# Designing a minibinder for an XRE family regulator

The target is an XRE family transcriptional regulator from Cytophagales, or possibly one domain of it.

Target sequence: MQIQNRPPVKRLIDRFEAETMLVFKPSRNFYQDTGINRIRFAKLSNGEKQPTLEEANKLTTFFNRFFPASLKDLLN

The binder is a helical protein of 75 residues.

Starting sequence: SPEEEEAEFMYRLLIERVMRVKSKDPRVQELKAKLKASYEKFLATEDPKEKARIFAEFMKDFAEFKAALREEAAQ

The site on the target spans the loop from M21 to S27 and helical residues including F16, E19, T20, F30, D33, F62, R65 and F66. The binder meets it with helices 1 and 3. Every structure and binding effect described here is computed, not measured. Each design alters the working design, meaning the best so far, and is compared with it.

1. Would the binder hold on more firmly with M10L? No, far less firmly, by prediction. M10 on helix 1 lies against target F16, F24, F62 and F66, whereas the leucine variant finds no reliable placement. Flexible, unbranched methionine probably fits this aromatic cluster better.

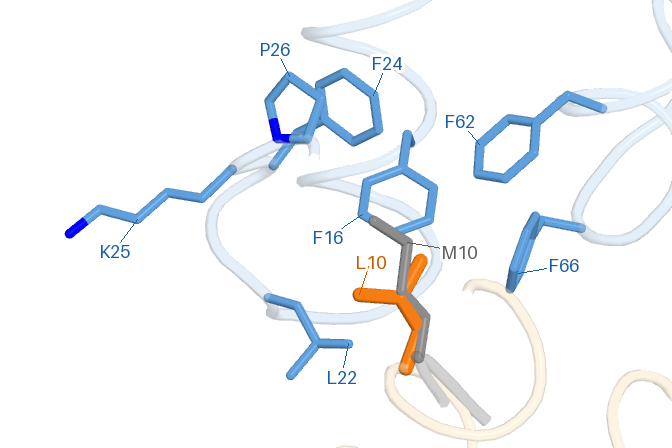
M10L beside target F16, F24, F62 and F66, with the old side chain gray, the new one orange and target residues blue. These views use one predicted model apiece and draw its polar contacts as dashes; some don't hold up in repeat predictions, and the text doesn't count them.

2. Should E6R with L13V be kept or cut? Cut, since predicted binding worsens. On helix 1, E6 hydrogen-bonds to the side chain and backbone of target S27, and L13 rests on target L22. The variant's position is uncertain, and neither change can be blamed alone.

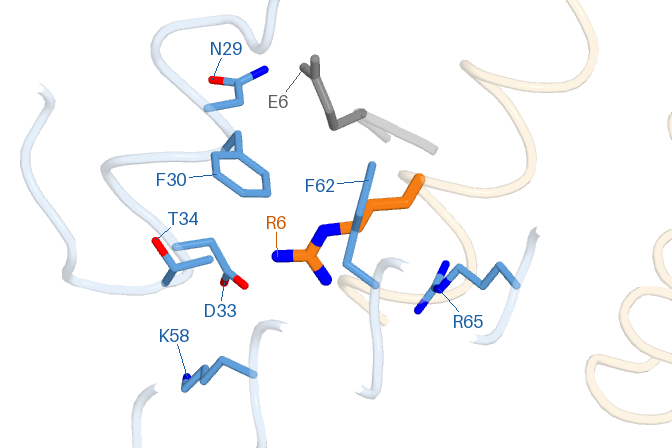
E6R overlaid on the earlier pose, near target N29, F30, D33 and F62.

3. Does F9R make the binder less sticky? No, it is predicted to be much stickier. F9 on helix 1 has no lasting target contact, but arginine hydrogen-bonds to the backbone of target K25, apparently suiting the loop's polar edge. Binder E3 also gains a salt bridge with target R65, and E5 a hydrogen bond to target N29. F9R joins the working design.

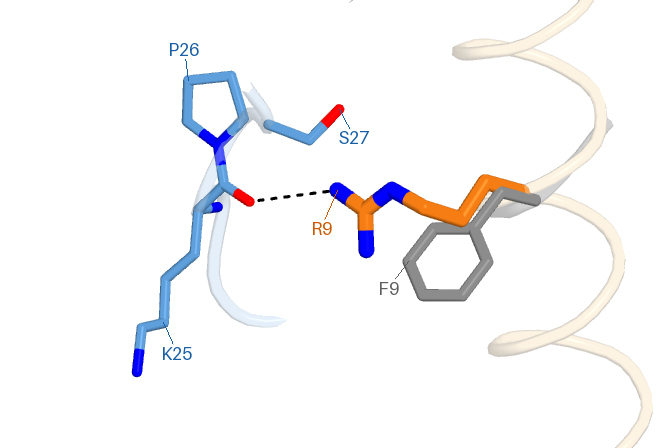
F9R beside target K25, P26 and S27.

4. What does R17K do to binding? It greatly impairs predicted binding. Both side chains touch target M21 from helix 1, and both are positive, yet the binder docks differently. The contacts do not explain the loss.

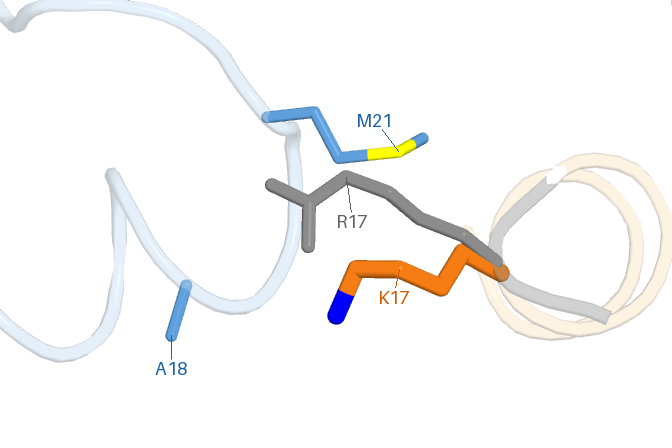
R17K near target A18 and M21, with the old binder overlaid on the new pose.

5. Would M10V with F62R give a firmer hold? No, the modelled hold is far weaker, with no dependable pose. Binder M10 fills the aromatic cluster, while binder F62 on helix 3 covers target E19, T20 and M21. Shortening one and charging the other could each spoil the packing.

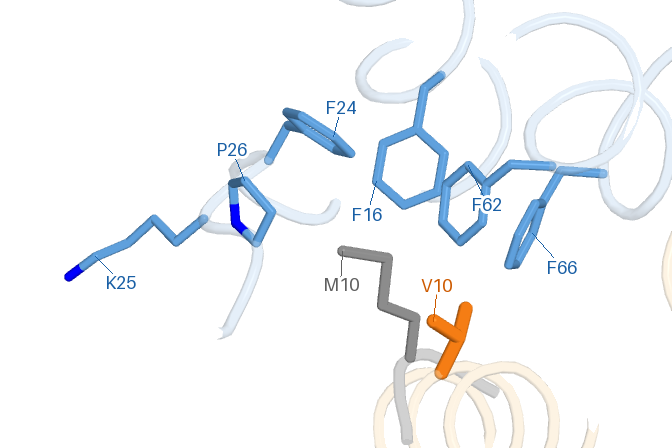
M10V overlaid on the earlier pose, among target F16, F24, F62 and F66.

6. Is F62V one to keep? No, computed binding worsens. The binder's ring lies across target E19, T20 and M21, while valine makes no consistent contact and the pose shifts. Valine is probably too short to reach this surface.

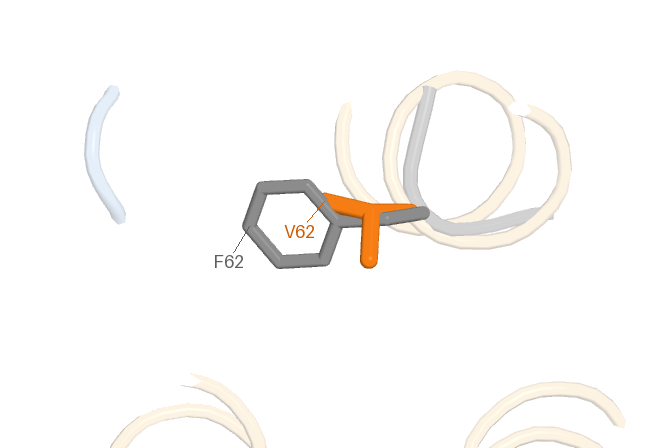
F62V with the old binder overlaid on the new pose and no target residue close enough to draw.

7. Is the binder less sticky with M59F? Yes, much less, in the prediction. M59 on helix 3 touches target F66, and phenylalanine fails to maintain that contact. Binder F55 also loses target R65, and binder K66 its hydrogen bond to the target's A18 backbone. A rigid ring may fit poorly where methionine can bend.

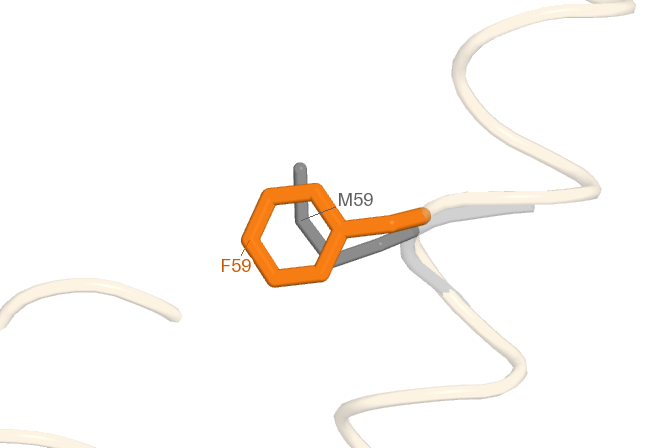
M59F with the old binder overlaid on the new pose and no target residue within drawing range.

8. How does A7V affect binding? It greatly enhances predicted binding. Alanine on helix 1 touches target F66, and valine reaches target R65 as well, plausibly filling spare room with nonpolar bulk. Binder E4 gains a salt bridge with R65 and P2 settles against target N29 and Q32, although M10 loses touch with target P26. A7V is carried forward.

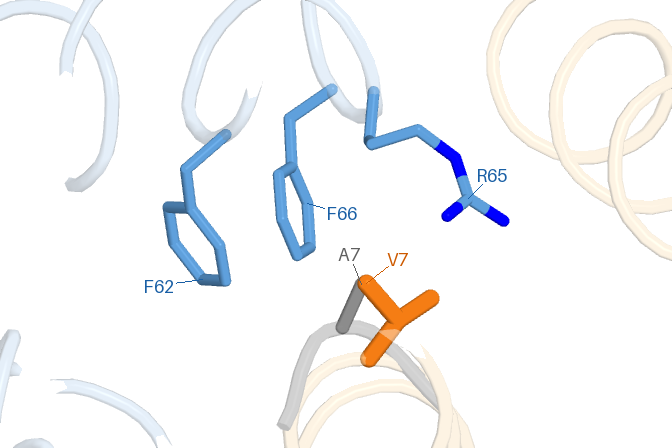
A7V beside target F62, R65 and F66.

9. Would A52Q with F55Y tighten the grip? No, the expected grip is far looser, and the binder cannot be placed with confidence. On helix 3, A52 only grazes target R65, while F55 lies against R65 and F66. Both replacements are larger, so crowding is possible, but their effects cannot be separated.

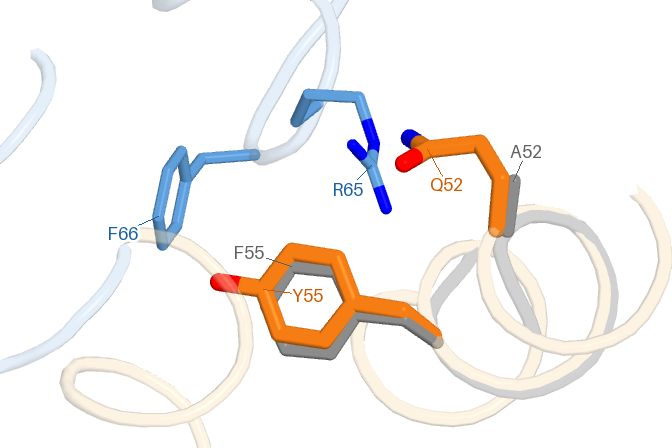
F55Y and A52Q overlaid on the earlier pose, near target R65 and F66.

10. Keep or cut R17F with F62M? Cut, as modelled binding declines. F17 still touches target M21 but cannot make arginine's hydrogen bond to its backbone. Binder M62 merely brushes target E19 and T20, whereas the ring sat against T20 and M21. Binder K66 also loses its bond to the target's E19 backbone. Either change could be responsible.

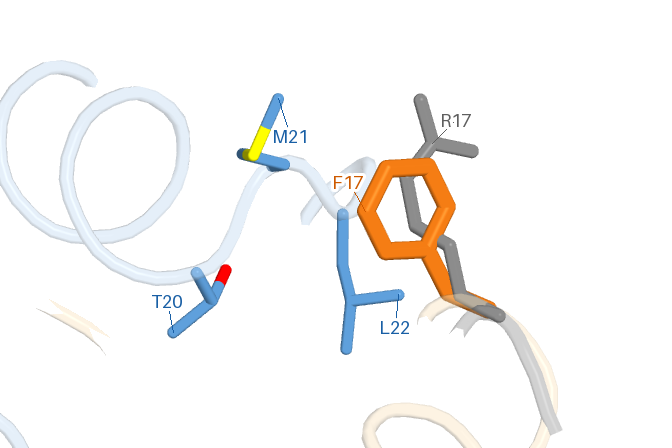
R17F beside target T20, M21 and L22.

11. Does E3A with L13Q reduce stickiness? No, the binder is predicted to be about equally sticky. Alanine near the start of helix 1 removes a like-charge encounter with target D33, but the salt bridges from binder E3 and E4 to target R65 also go. Q13 touches target L22 as leucine did. Gains and losses may cancel, and the pair is not retained.

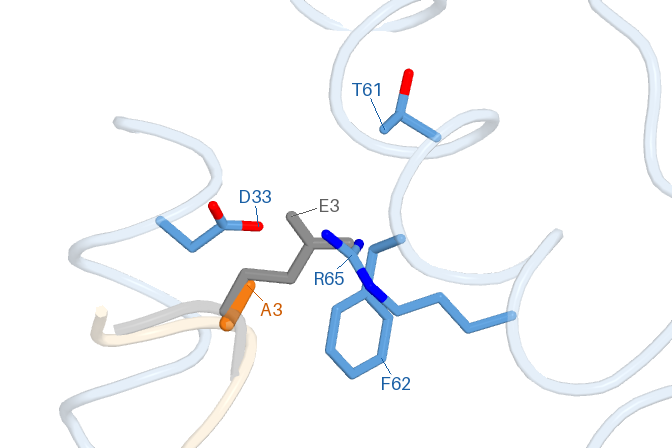
E3A near target D33, T61, F62 and R65.

12. What effect does K41A have? It leaves computed binding essentially unchanged. Position 41 is on helix 2, where neither lysine nor alanine engages the target consistently. The working design keeps lysine.

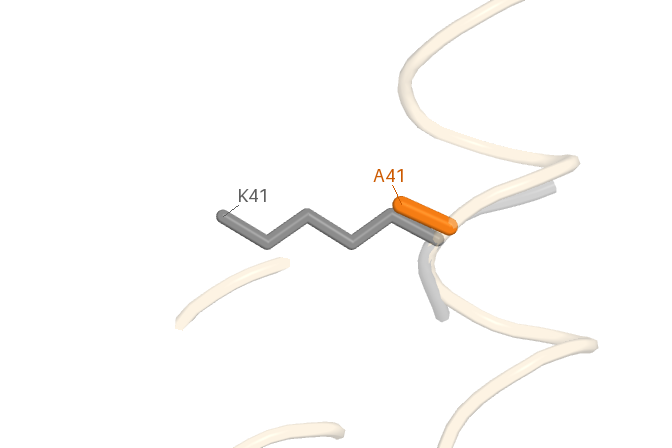
K41A, with no target residue near enough to draw.

13. Would the binder hold more firmly with K66Q? No, far less firmly, in the model. K66 on helix 3 hydrogen-bonds to the backbone of target A18 and E19 and forms a salt bridge with E19. Glutamine bonds to the target's M21 backbone instead, in a different pose. Lysine's positive tip probably suits the carbonyls at this helix end.

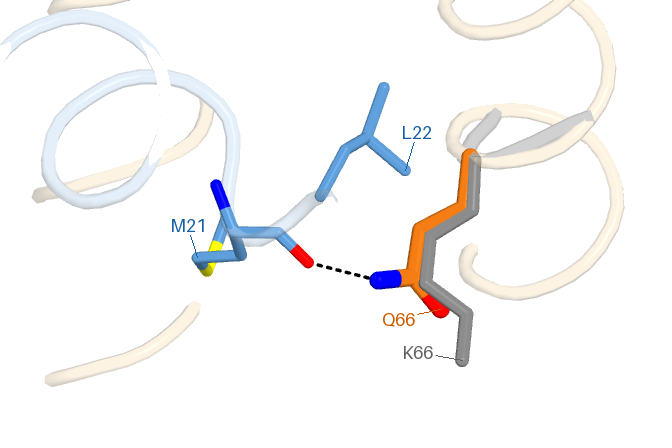
K66Q near target M21 and L22, with the old binder overlaid on the new pose.

14. What is the call on E6V? Cut, because predicted binding falls sharply. E6 hydrogen-bonds to target S27 and lies against target N29, F30 and F62. Valine holds none of these, and the binder moves. Glutamate likely supplies both the reach and the hydrogen-bond acceptors needed here.

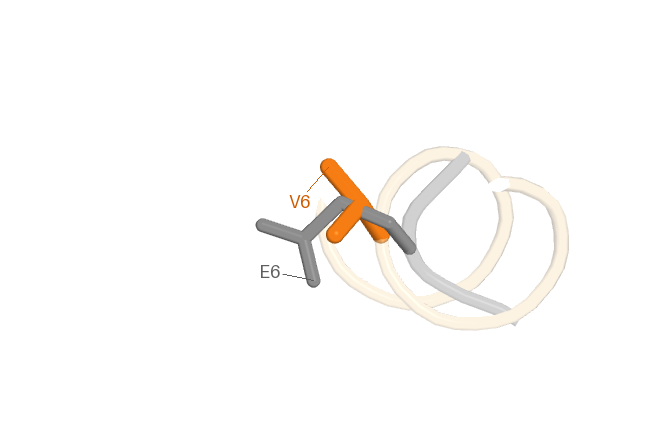
E6V with the old binder overlaid on the new pose and no target residue close enough to show.

15. Does R9K leave the binder less sticky? Yes, it is expected to be less sticky. Lysine preserves the charge and the hydrogen bond to the target's K25 backbone, but lacks arginine's contact with target S27. Arginine's broad, flat tip may cover the loop better.

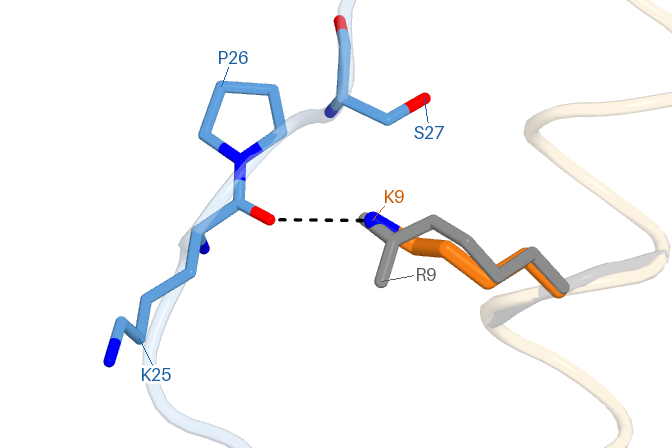
R9K beside target K25, P26 and S27.

16. What does R17K with F55N do to binding? It enhances predicted binding. K17 still touches target M21, without arginine's backbone hydrogen bond. N55 trades packing against target R65 and F66 for a hydrogen bond to R65. Binder Y11 now reaches the R65 backbone and F66, and V7 adds target F62, though the salt bridges from binder E3 and K66 disappear. R17K alone fared badly in design 4, which hints at F55N as the helpful change, but the background differs and F55N is never tested alone. Both enter the working design.

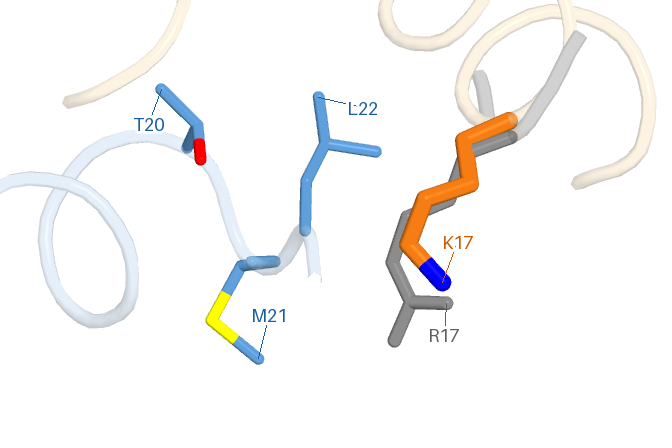
R17K beside target T20, M21 and L22.

17. Would E6R by itself give a firmer hold? No, the computed hold is far weaker. Arginine loses glutamate's hydrogen bonds to target S27 and its packing on target F30 and F62, and the binder docks differently. As with valine, the likely problem is a side chain unable to accept those bonds.

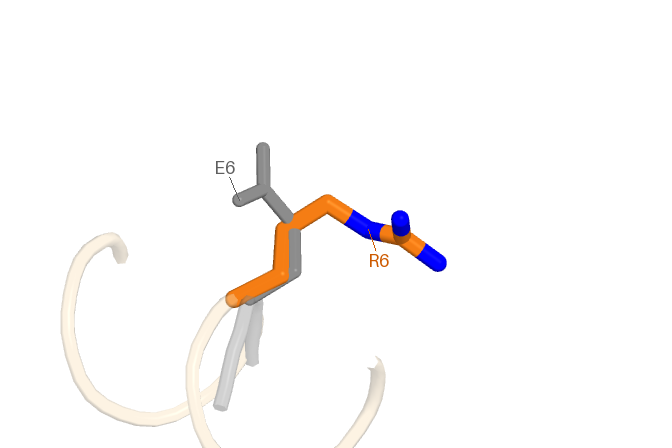
E6R with the old binder overlaid on the new pose and no target residue near enough to show.

18. Should M10L with M59W stay or go? Go, since predicted binding worsens. L10 retains target F16, F62 and F66 but misses F24 and P26. W59 touches target T20 and F66 but loses E19. Binder E3 and K66 regain salt bridges, while N55 loses its hydrogen bond to target R65. Poorer filling of the cluster would fit design 1, though M59W may also contribute.

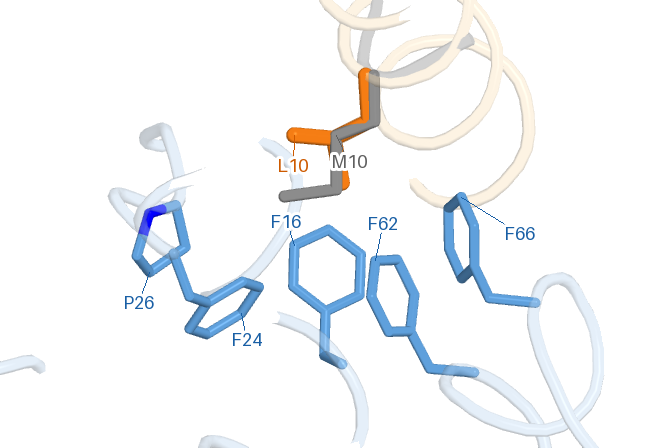
M10L among target F16, F24, P26, F62 and F66.

The best overall is design 16, which carries A7V, F9R, R17K and F55N. It is predicted to bind far better than the start, with a confidently modelled interface.

Final sequence: SPEEEEVERMYRLLIEKVMRVKSKDPRVQELKAKLKASYEKFLATEDPKEKARINAEFMKDFAEFKAALREEAAQ

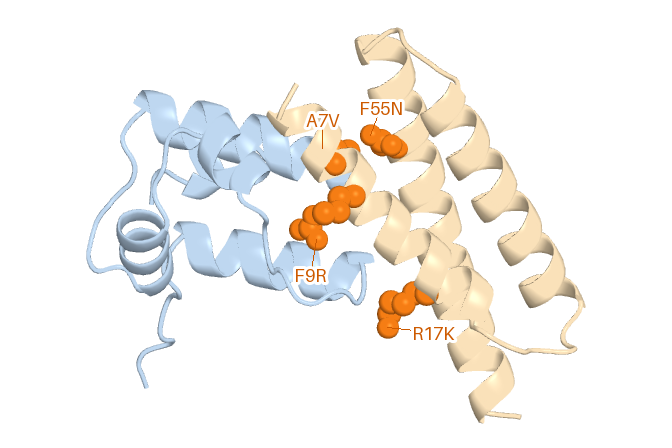
The final complex, with the target pale blue, the binder pale orange and side chains that differ from the start as orange spheres.

The predictions favor a nonpolar center, with binder M10 among target F16, F24, F62 and F66 and V7 beside it. On helix 3, they favor flexible M59 against target F66 and a broad ring at binder position 62 over target E19 to M21.

Around that center they favor specific polar partners: binder E6 for target S27, R9 for the target's K25 backbone, and K66 for the target's A18 and E19 backbone. N55 facing target R65 is supported only together with K17. Binder position 41, and positions 3 and 13 as a pair, appear tolerant.

The changes to avoid, by prediction, are branched side chains at binder position 10, rings at 59, a short residue at 62, and loss of the acid at 6 or the positive charge at 66. Even swapping arginine for lysine can cost predicted binding, as it does at position 9.